# Recognition of Hsp15 by a Nanobody

The target is heat shock protein Hsp15 from Geminicoccaceae.

Target sequence: MNASELRLDKWLWHARFARSRDKAAALIQERKVRINGQLATKLHHRLRLGDVVVLNDPSAIRVMRVRGLGLRRGSATDAVELYETLAVETA

Starting nanobody, numbered sequentially along its chain: EVQLVESGGGQVETGGSLRLSCQASGSILRFVLTAWFRQRPGKEREFVATIARVNGKTTYGSSVKGRFTISRDNAKSTVYLQMNSLKPEDTAVYYCYAVNRFEESWGQGTQVTVSS

Every structure described here, and every gain, loss or lack of change in binding, is computed rather than measured.

## Tyrosine in place of Lys57 and serine in place of Tyr97

Tyrosine in place of the binder's Lys57, together with serine in place of its Tyr97, is predicted to render it less potent at binding the target. In CDR2, Lys57 forms a salt bridge with target Glu84 and a hydrogen bond to the backbone of target Thr85, whereas the uncharged tyrosine only grazes Glu84. In CDR3, Tyr97 rests against target Gly37, a contact the short serine does not maintain. Either loss could be responsible. The starting sequence remains the working design, on which the next mutation is made.

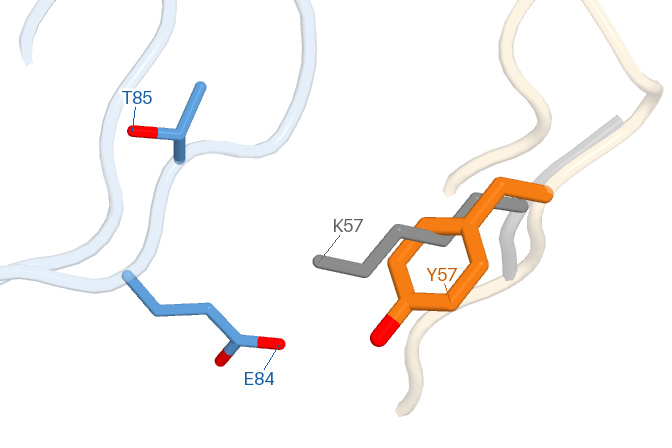
Tyrosine (orange) in place of binder Lys57 (gray), with target Glu84 and Thr85 (blue). In every panel, a dashed line is a polar contact in that particular model; the text goes by what most predictions agree on, which may be fewer bonds.

## Arginine in place of Thr59

With arginine in place of Thr59 in CDR2, the binder is expected to bind less avidly. Like threonine, arginine lies against target Leu86, and it also reaches target Glu84 to form a salt bridge. Binder Lys57, however, loses its own bridge to that glutamate. The positive side chains appear to compete for the same partner, so that the new ion pair merely displaces an existing one. Thr59 stays.

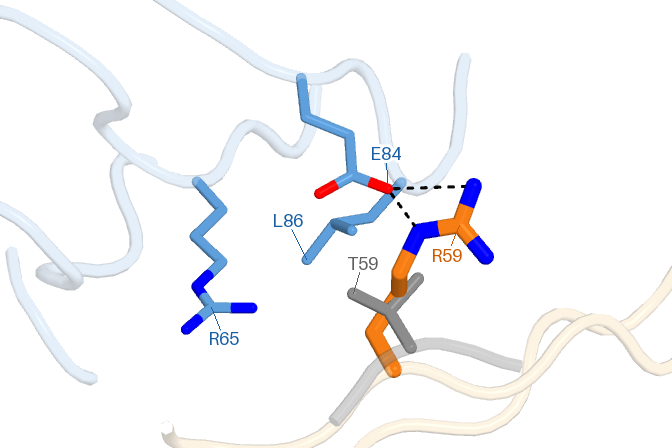
Arginine in place of binder Thr59, with target Arg65, Glu84 and Leu86.

## Tyrosine in place of Asn100

If we introduce tyrosine in place of Asn100 in CDR3, we see looser predicted binding. The asparagine only brushes target Asn56 and Ile61, and the tyrosine finds no lasting partner. Elsewhere, binder Arg101 leaves target Ile61, and binder Lys57 loses its salt bridge to target Glu84. The bulky ring may disturb the way the loop sits while offering nothing in return. The mutation is dropped.

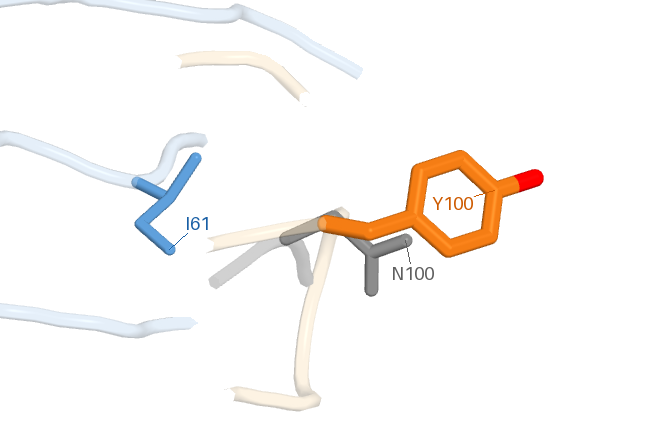
Tyrosine in place of binder Asn100, with target Ile61.

## Serine in place of Asn100 and glycine in place of Phe102

Owing to serine in place of Asn100 and glycine in place of Phe102, both in CDR3, the modelled complex strengthens. Asn100 meets the target only lightly, and Phe102 has no stable hold on it. Their replacements both hydrogen-bond through the backbone to target Asn56, and Gly102 also bonds to the backbone of target Asp57. Binder Arg101 gives up its bonds to those residues but gains contact with target Ala60, while binder Val99 meets target Ile61.

Smaller residues plausibly let the main chain settle closer to the target, although neither mutation can be credited alone. Both enter the working design.

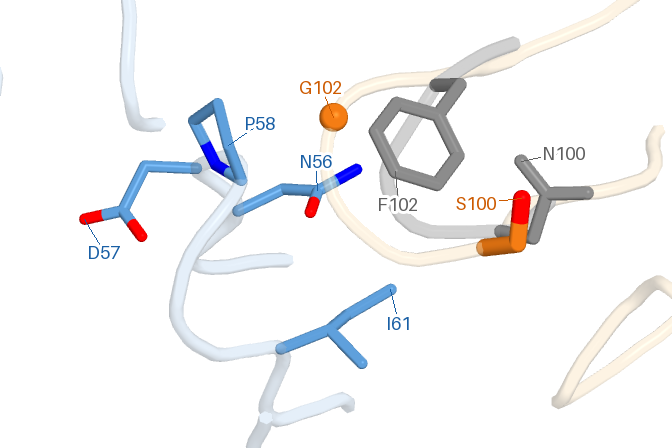
Serine and glycine in place of binder Asn100 and Phe102, with target Asn56, Asp57, Pro58 and Ile61.

## Asparagine in place of Arg101

Asparagine in place of Arg101 renders the binder far less potent in the prediction. This CDR3 arginine stretches across target Pro58, Ala60, Ile61 and the terminal segment from Glu89 to Ala91, hydrogen-bonding to the Pro58 backbone and pairing with the charge of Glu89. Of these contacts, asparagine retains only Ile61. It is probably too short to span the surface, and it has no positive charge to offer. Arg101 is retained.

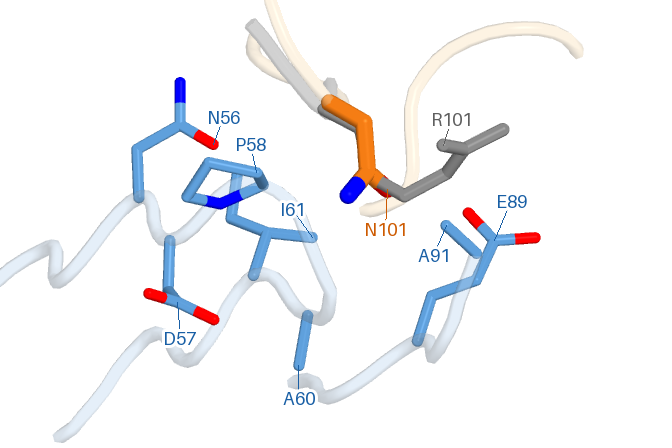
Asparagine in place of binder Arg101, with target residues including Pro58, Ala60, Ile61, Glu89 and Ala91.

## Methionine in place of Glu104

With methionine in place of Glu104 in CDR3, the binder is predicted to bind much less avidly. Both side chains lie alongside target Arg34, but only glutamate forms a salt bridge with it. The rest of the loop also adjusts, and binder Arg101 loses its bridge to target Glu89. Nonpolar contact alone seems a poor substitute for a polar interaction here, and the working design keeps Glu104.

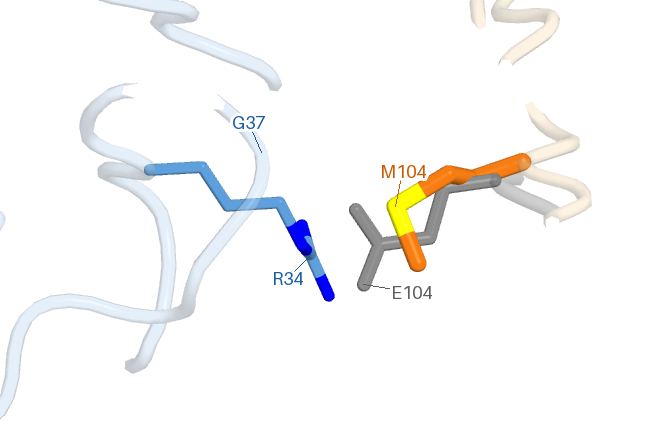
Methionine in place of binder Glu104, with target Arg34 and Gly37.

## Phenylalanine in place of Leu33

Introducing phenylalanine in place of Leu33 in CDR1 gives tighter computed binding. Leucine sits on a hydrophobic patch formed by target Val63, Leu86 and Ala87. Phenylalanine preserves these contacts and extends to target Val52, while binder Thr50 comes against target Leu86. The broad ring probably covers the nonpolar face of the target's strands more completely, enough to outweigh losses such as the bond from binder Ser100 to target Asn56. Phe33 is carried forward.

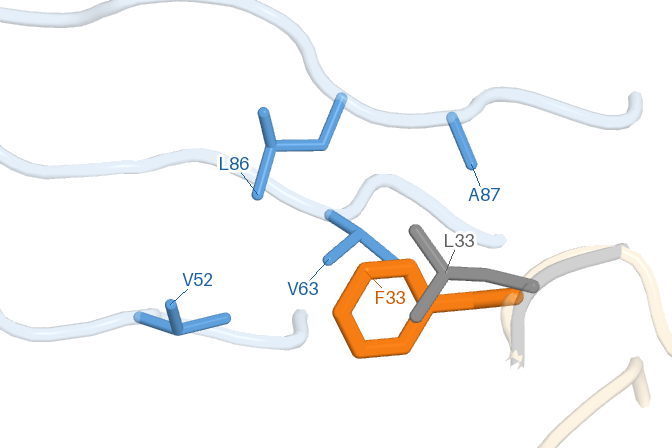
Phenylalanine in place of binder Leu33, with target Val52, Val63, Leu86 and Ala87.

## Leucine in place of Gly102

Owing to leucine in place of Gly102 in CDR3, the complex is predicted to strengthen. In the current working design the glycine no longer engages the target consistently, and neither does the leucine. Binder Arg101 recovers its backbone hydrogen bond to target Asn56, while binder Arg45 parts from target Gln38. These contacts do not clearly explain the gain, though replacing a flexible glycine might steady the loop. Leu102 joins the working design.

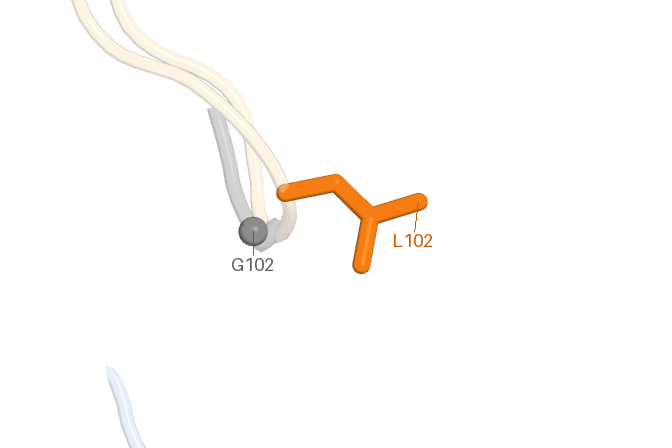
Leucine in place of binder Gly102, with no target residue near enough to be shown.

## Tyrosine in place of Glu104

Tyrosine in place of Glu104 leaves the binder's predicted potency about the same. The ring stays against target Arg34, and although the salt bridge disappears, a hydrogen bond to target Asn56 forms. Set beside the earlier methionine design, this suggests that the negative charge is dispensable when another polar interaction compensates. With no clear gain, Glu104 stays.

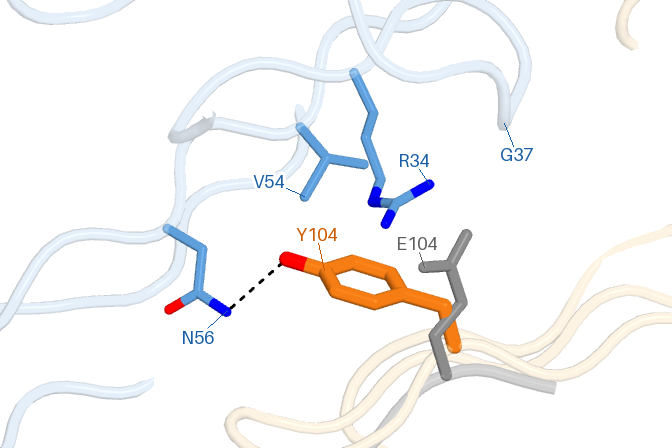
Tyrosine in place of binder Glu104, with target Arg34, Gly37, Val54 and Asn56.

## Alanine in place of Phe33

With alanine in place of Phe33, the binder is expected to hold the target less avidly. Where the ring covers target Val52, Val63, Leu86 and Ala87, the methyl group merely skims Val63 and Ala87. The hydrophobic patch is presumably left underfilled, and new contacts from CDR2, such as binder Ala52 against target Ala87, do not make up the difference. The mutation is set aside.

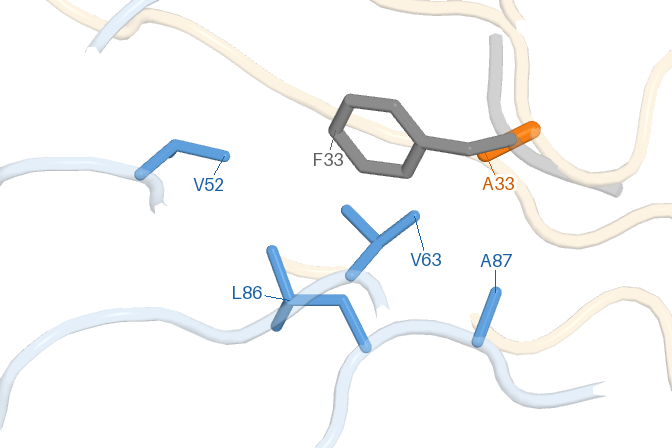
Alanine in place of binder Phe33, with target Val52, Val63, Leu86 and Ala87.

## Tyrosine in place of Phe33

If we put tyrosine in place of the binder's Phe33, modelled binding loosens. The ring still meets target Val52, Val63 and Leu86, losing only Ala87. A likely further cost is the hydroxyl group, which would have to shed water in nonpolar surroundings and gains no hydrogen bond to the target. An aromatic ring is apparently not enough in itself, and phenylalanine is kept.

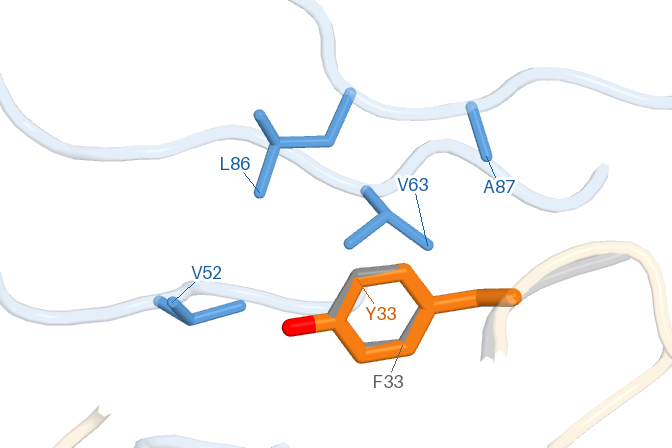
Tyrosine in place of binder Phe33, with target Val52, Val63, Leu86 and Ala87.

## Leucine in place of both Phe33 and Tyr97

Owing to leucine in place of both Phe33 and Tyr97 in the binder, the predicted complex weakens greatly. Leu33 touches target Val63 and Leu86 but misses Val52 and Ala87, and Leu97 fails to keep the tyrosine's contact with target Gly37. Glycine leaves the backbone exposed, which may suit a flat ring better than a branched chain. The earlier comparison of leucine and phenylalanine suggests that position 33 contributes to the loss, but the share of position 97 is not isolated. Neither mutation is kept.

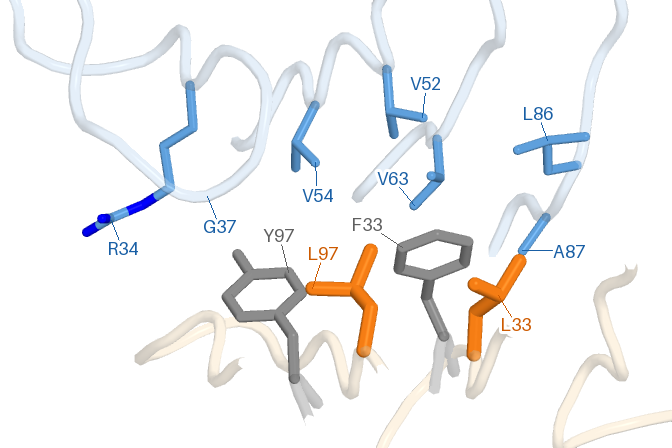
Leucine in place of binder Phe33 and Tyr97, with target residues including Gly37, Val52, Val63, Leu86 and Ala87.

## Lysine in place of Val32

Lysine in place of Val32 in CDR1 is computed to render the binder less potent. Valine nestles against target Ile61 and Glu89. Lysine keeps only the Glu89 contact and forms no salt bridge there, while binder Arg53 loses its bridge to that residue. Binder Arg101 also shifts toward Glu89 and away from target Asn56 and Ile61. As at position 59, an added positive charge seems to upset an existing pairing. Val32 remains.

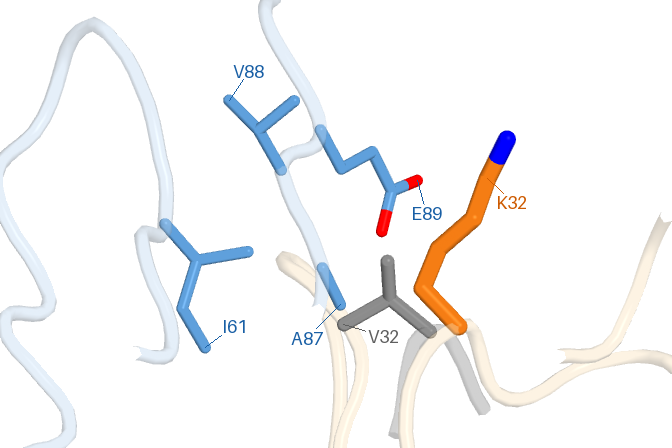
Lysine in place of binder Val32, with target Ile61, Ala87, Val88 and Glu89.

## Arginine in place of Tyr97 and tyrosine in place of Ser100

With arginine in place of Tyr97 and tyrosine in place of Ser100, the binder is predicted to bind far less avidly. Arg97 maintains contact with target Gly37 and hydrogen-bonds to its backbone, but brings a positive charge close to target Arg34. Tyr100 makes only glancing contact with target Asn56, where serine grazes both Asn56 and Ile61. Binder Phe33 also slips off target Leu86 and Ala87. Charge repulsion and excess bulk in CDR3 may both contribute, and the pair is discarded.

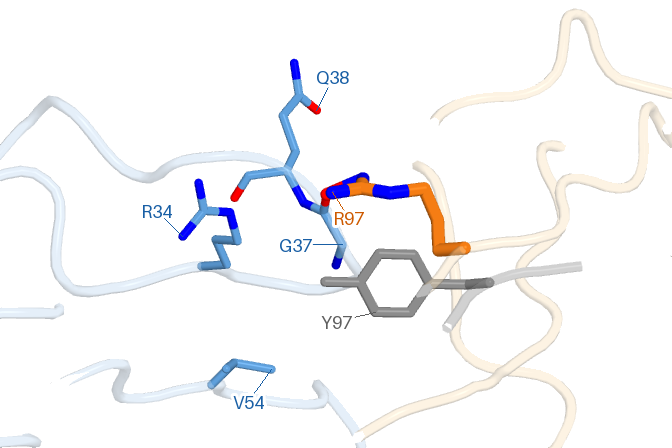
Arginine in place of binder Tyr97, with target Arg34, Gly37, Gln38 and Val54.

## Lysine in place of Arg101

If we introduce lysine in place of the binder's Arg101, predicted binding holds roughly steady. Lysine preserves the backbone hydrogen bond to target Asn56 and the contacts with target Ile61 and Ala91. It trades the bond to the target's Pro58 backbone for bonds to Asn56 and the Asp57 backbone. Given the result with asparagine, a long, positive side chain seems to matter more than the particular charged group. The working design is unchanged.

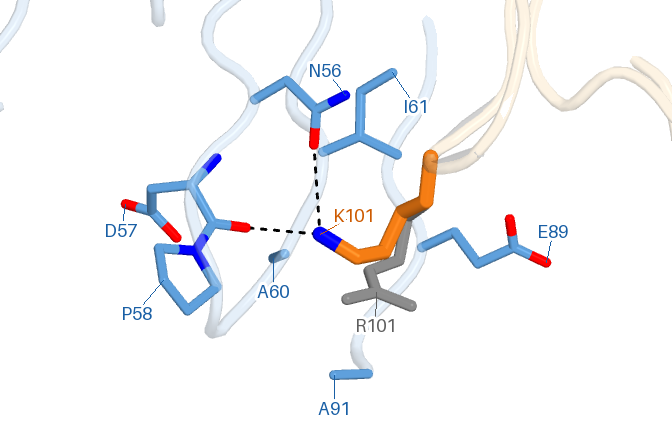
Lysine in place of binder Arg101, with target residues including Asn56, Asp57, Pro58, Ile61 and Ala91.

## Tyrosine in place of Arg53 and valine in place of Tyr97

Owing to tyrosine in place of Arg53 in CDR2 and valine in place of Tyr97 in CDR3, the modelled complex weakens sharply. The salt bridge from Arg53 to target Glu89 and the contact of Tyr97 with target Gly37 both vanish, and neither replacement finds a stable partner. In the binder's framework, Trp106 also loses its contact with target Asn36 and its hydrogen bond to the Gly37 backbone. The effects of the mutations cannot be separated, and both are dropped.

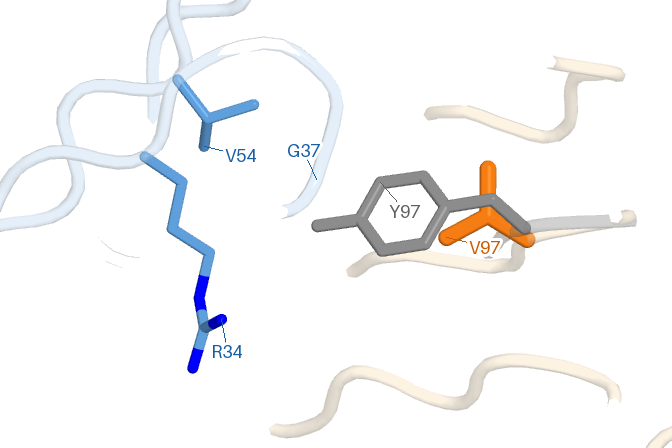
Valine in place of binder Tyr97, with target Arg34, Gly37 and Val54.

## Tryptophan in place of Val99 and threonine in place of Arg101

Tryptophan in place of Val99 and threonine in place of Arg101 are expected to render the binder far less potent. Within CDR3, valine touches target Ile61, and tryptophan additionally reaches target Arg34, Val54 and Asn56. Threonine keeps Ile61 but forfeits the arginine's hydrogen bonds to target Asn56 and Pro58 and its reach to Ala91. Binder Phe33 meanwhile loses target Leu86 and Ala87. Shortening residue 101 is a plausible cause, as with asparagine, but the large indole may also displace its neighbours. Neither mutation is adopted.

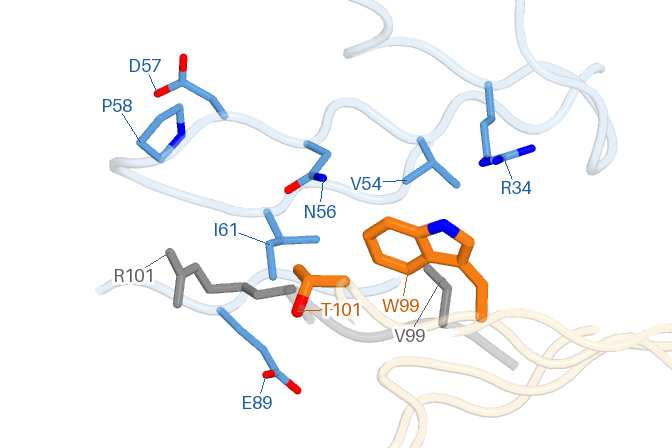
Tryptophan and threonine in place of binder Val99 and Arg101, with target residues including Arg34, Val54, Asn56, Pro58 and Ile61.

## The final design and what Hsp15 favors

The best design overall carries phenylalanine in place of Leu33, serine in place of Asn100 and leucine in place of Phe102, the last reached by way of glycine. It is predicted to bind far better than the starting nanobody, and its interface is modelled with confidence.

Final sequence: EVQLVESGGGQVETGGSLRLSCQASGSILRFVFTAWFRQRPGKEREFVATIARVNGKTTYGSSVKGRFTISRDNAKSTVYLQMNSLKPEDTAVYYCYAVSRLEESWGQGTQVTVSS

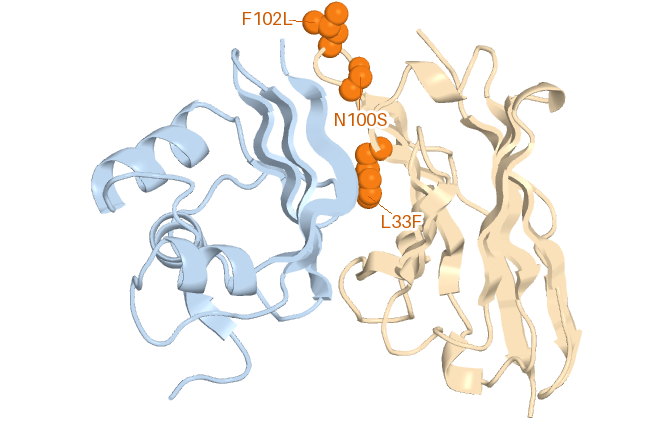
The whole final complex, with the target in pale blue, the binder in pale orange and the side chains that differ from the start as orange spheres.

The predictions favor a large, wholly nonpolar side chain at binder position 33, over target Val52, Val63, Leu86 and Ala87. Phenylalanine fares better there than leucine, alanine or tyrosine. In CDR3 they favor a long, positive residue at 101, either arginine or lysine, and a residue at 104 that makes a polar interaction, as glutamate does with target Arg34 or tyrosine with target Asn56. A small residue at 100 appears suitable, and leucine is preferred to glycine at 102. Binder Tyr97 seems worth keeping against target Gly37: every design that replaces it fares worse, although each also carries another mutation.

Around these positions, the favored design retains salt bridges from binder Glu44, Arg53 and Lys57 to target Arg48, Glu89 and Glu84, respectively. The predictions discourage extra positive charges at 32 or 59, where the nearby target glutamates already have partners. They likewise discourage a bulky tyrosine at 100, a short side chain at 101 and a purely nonpolar one at 104.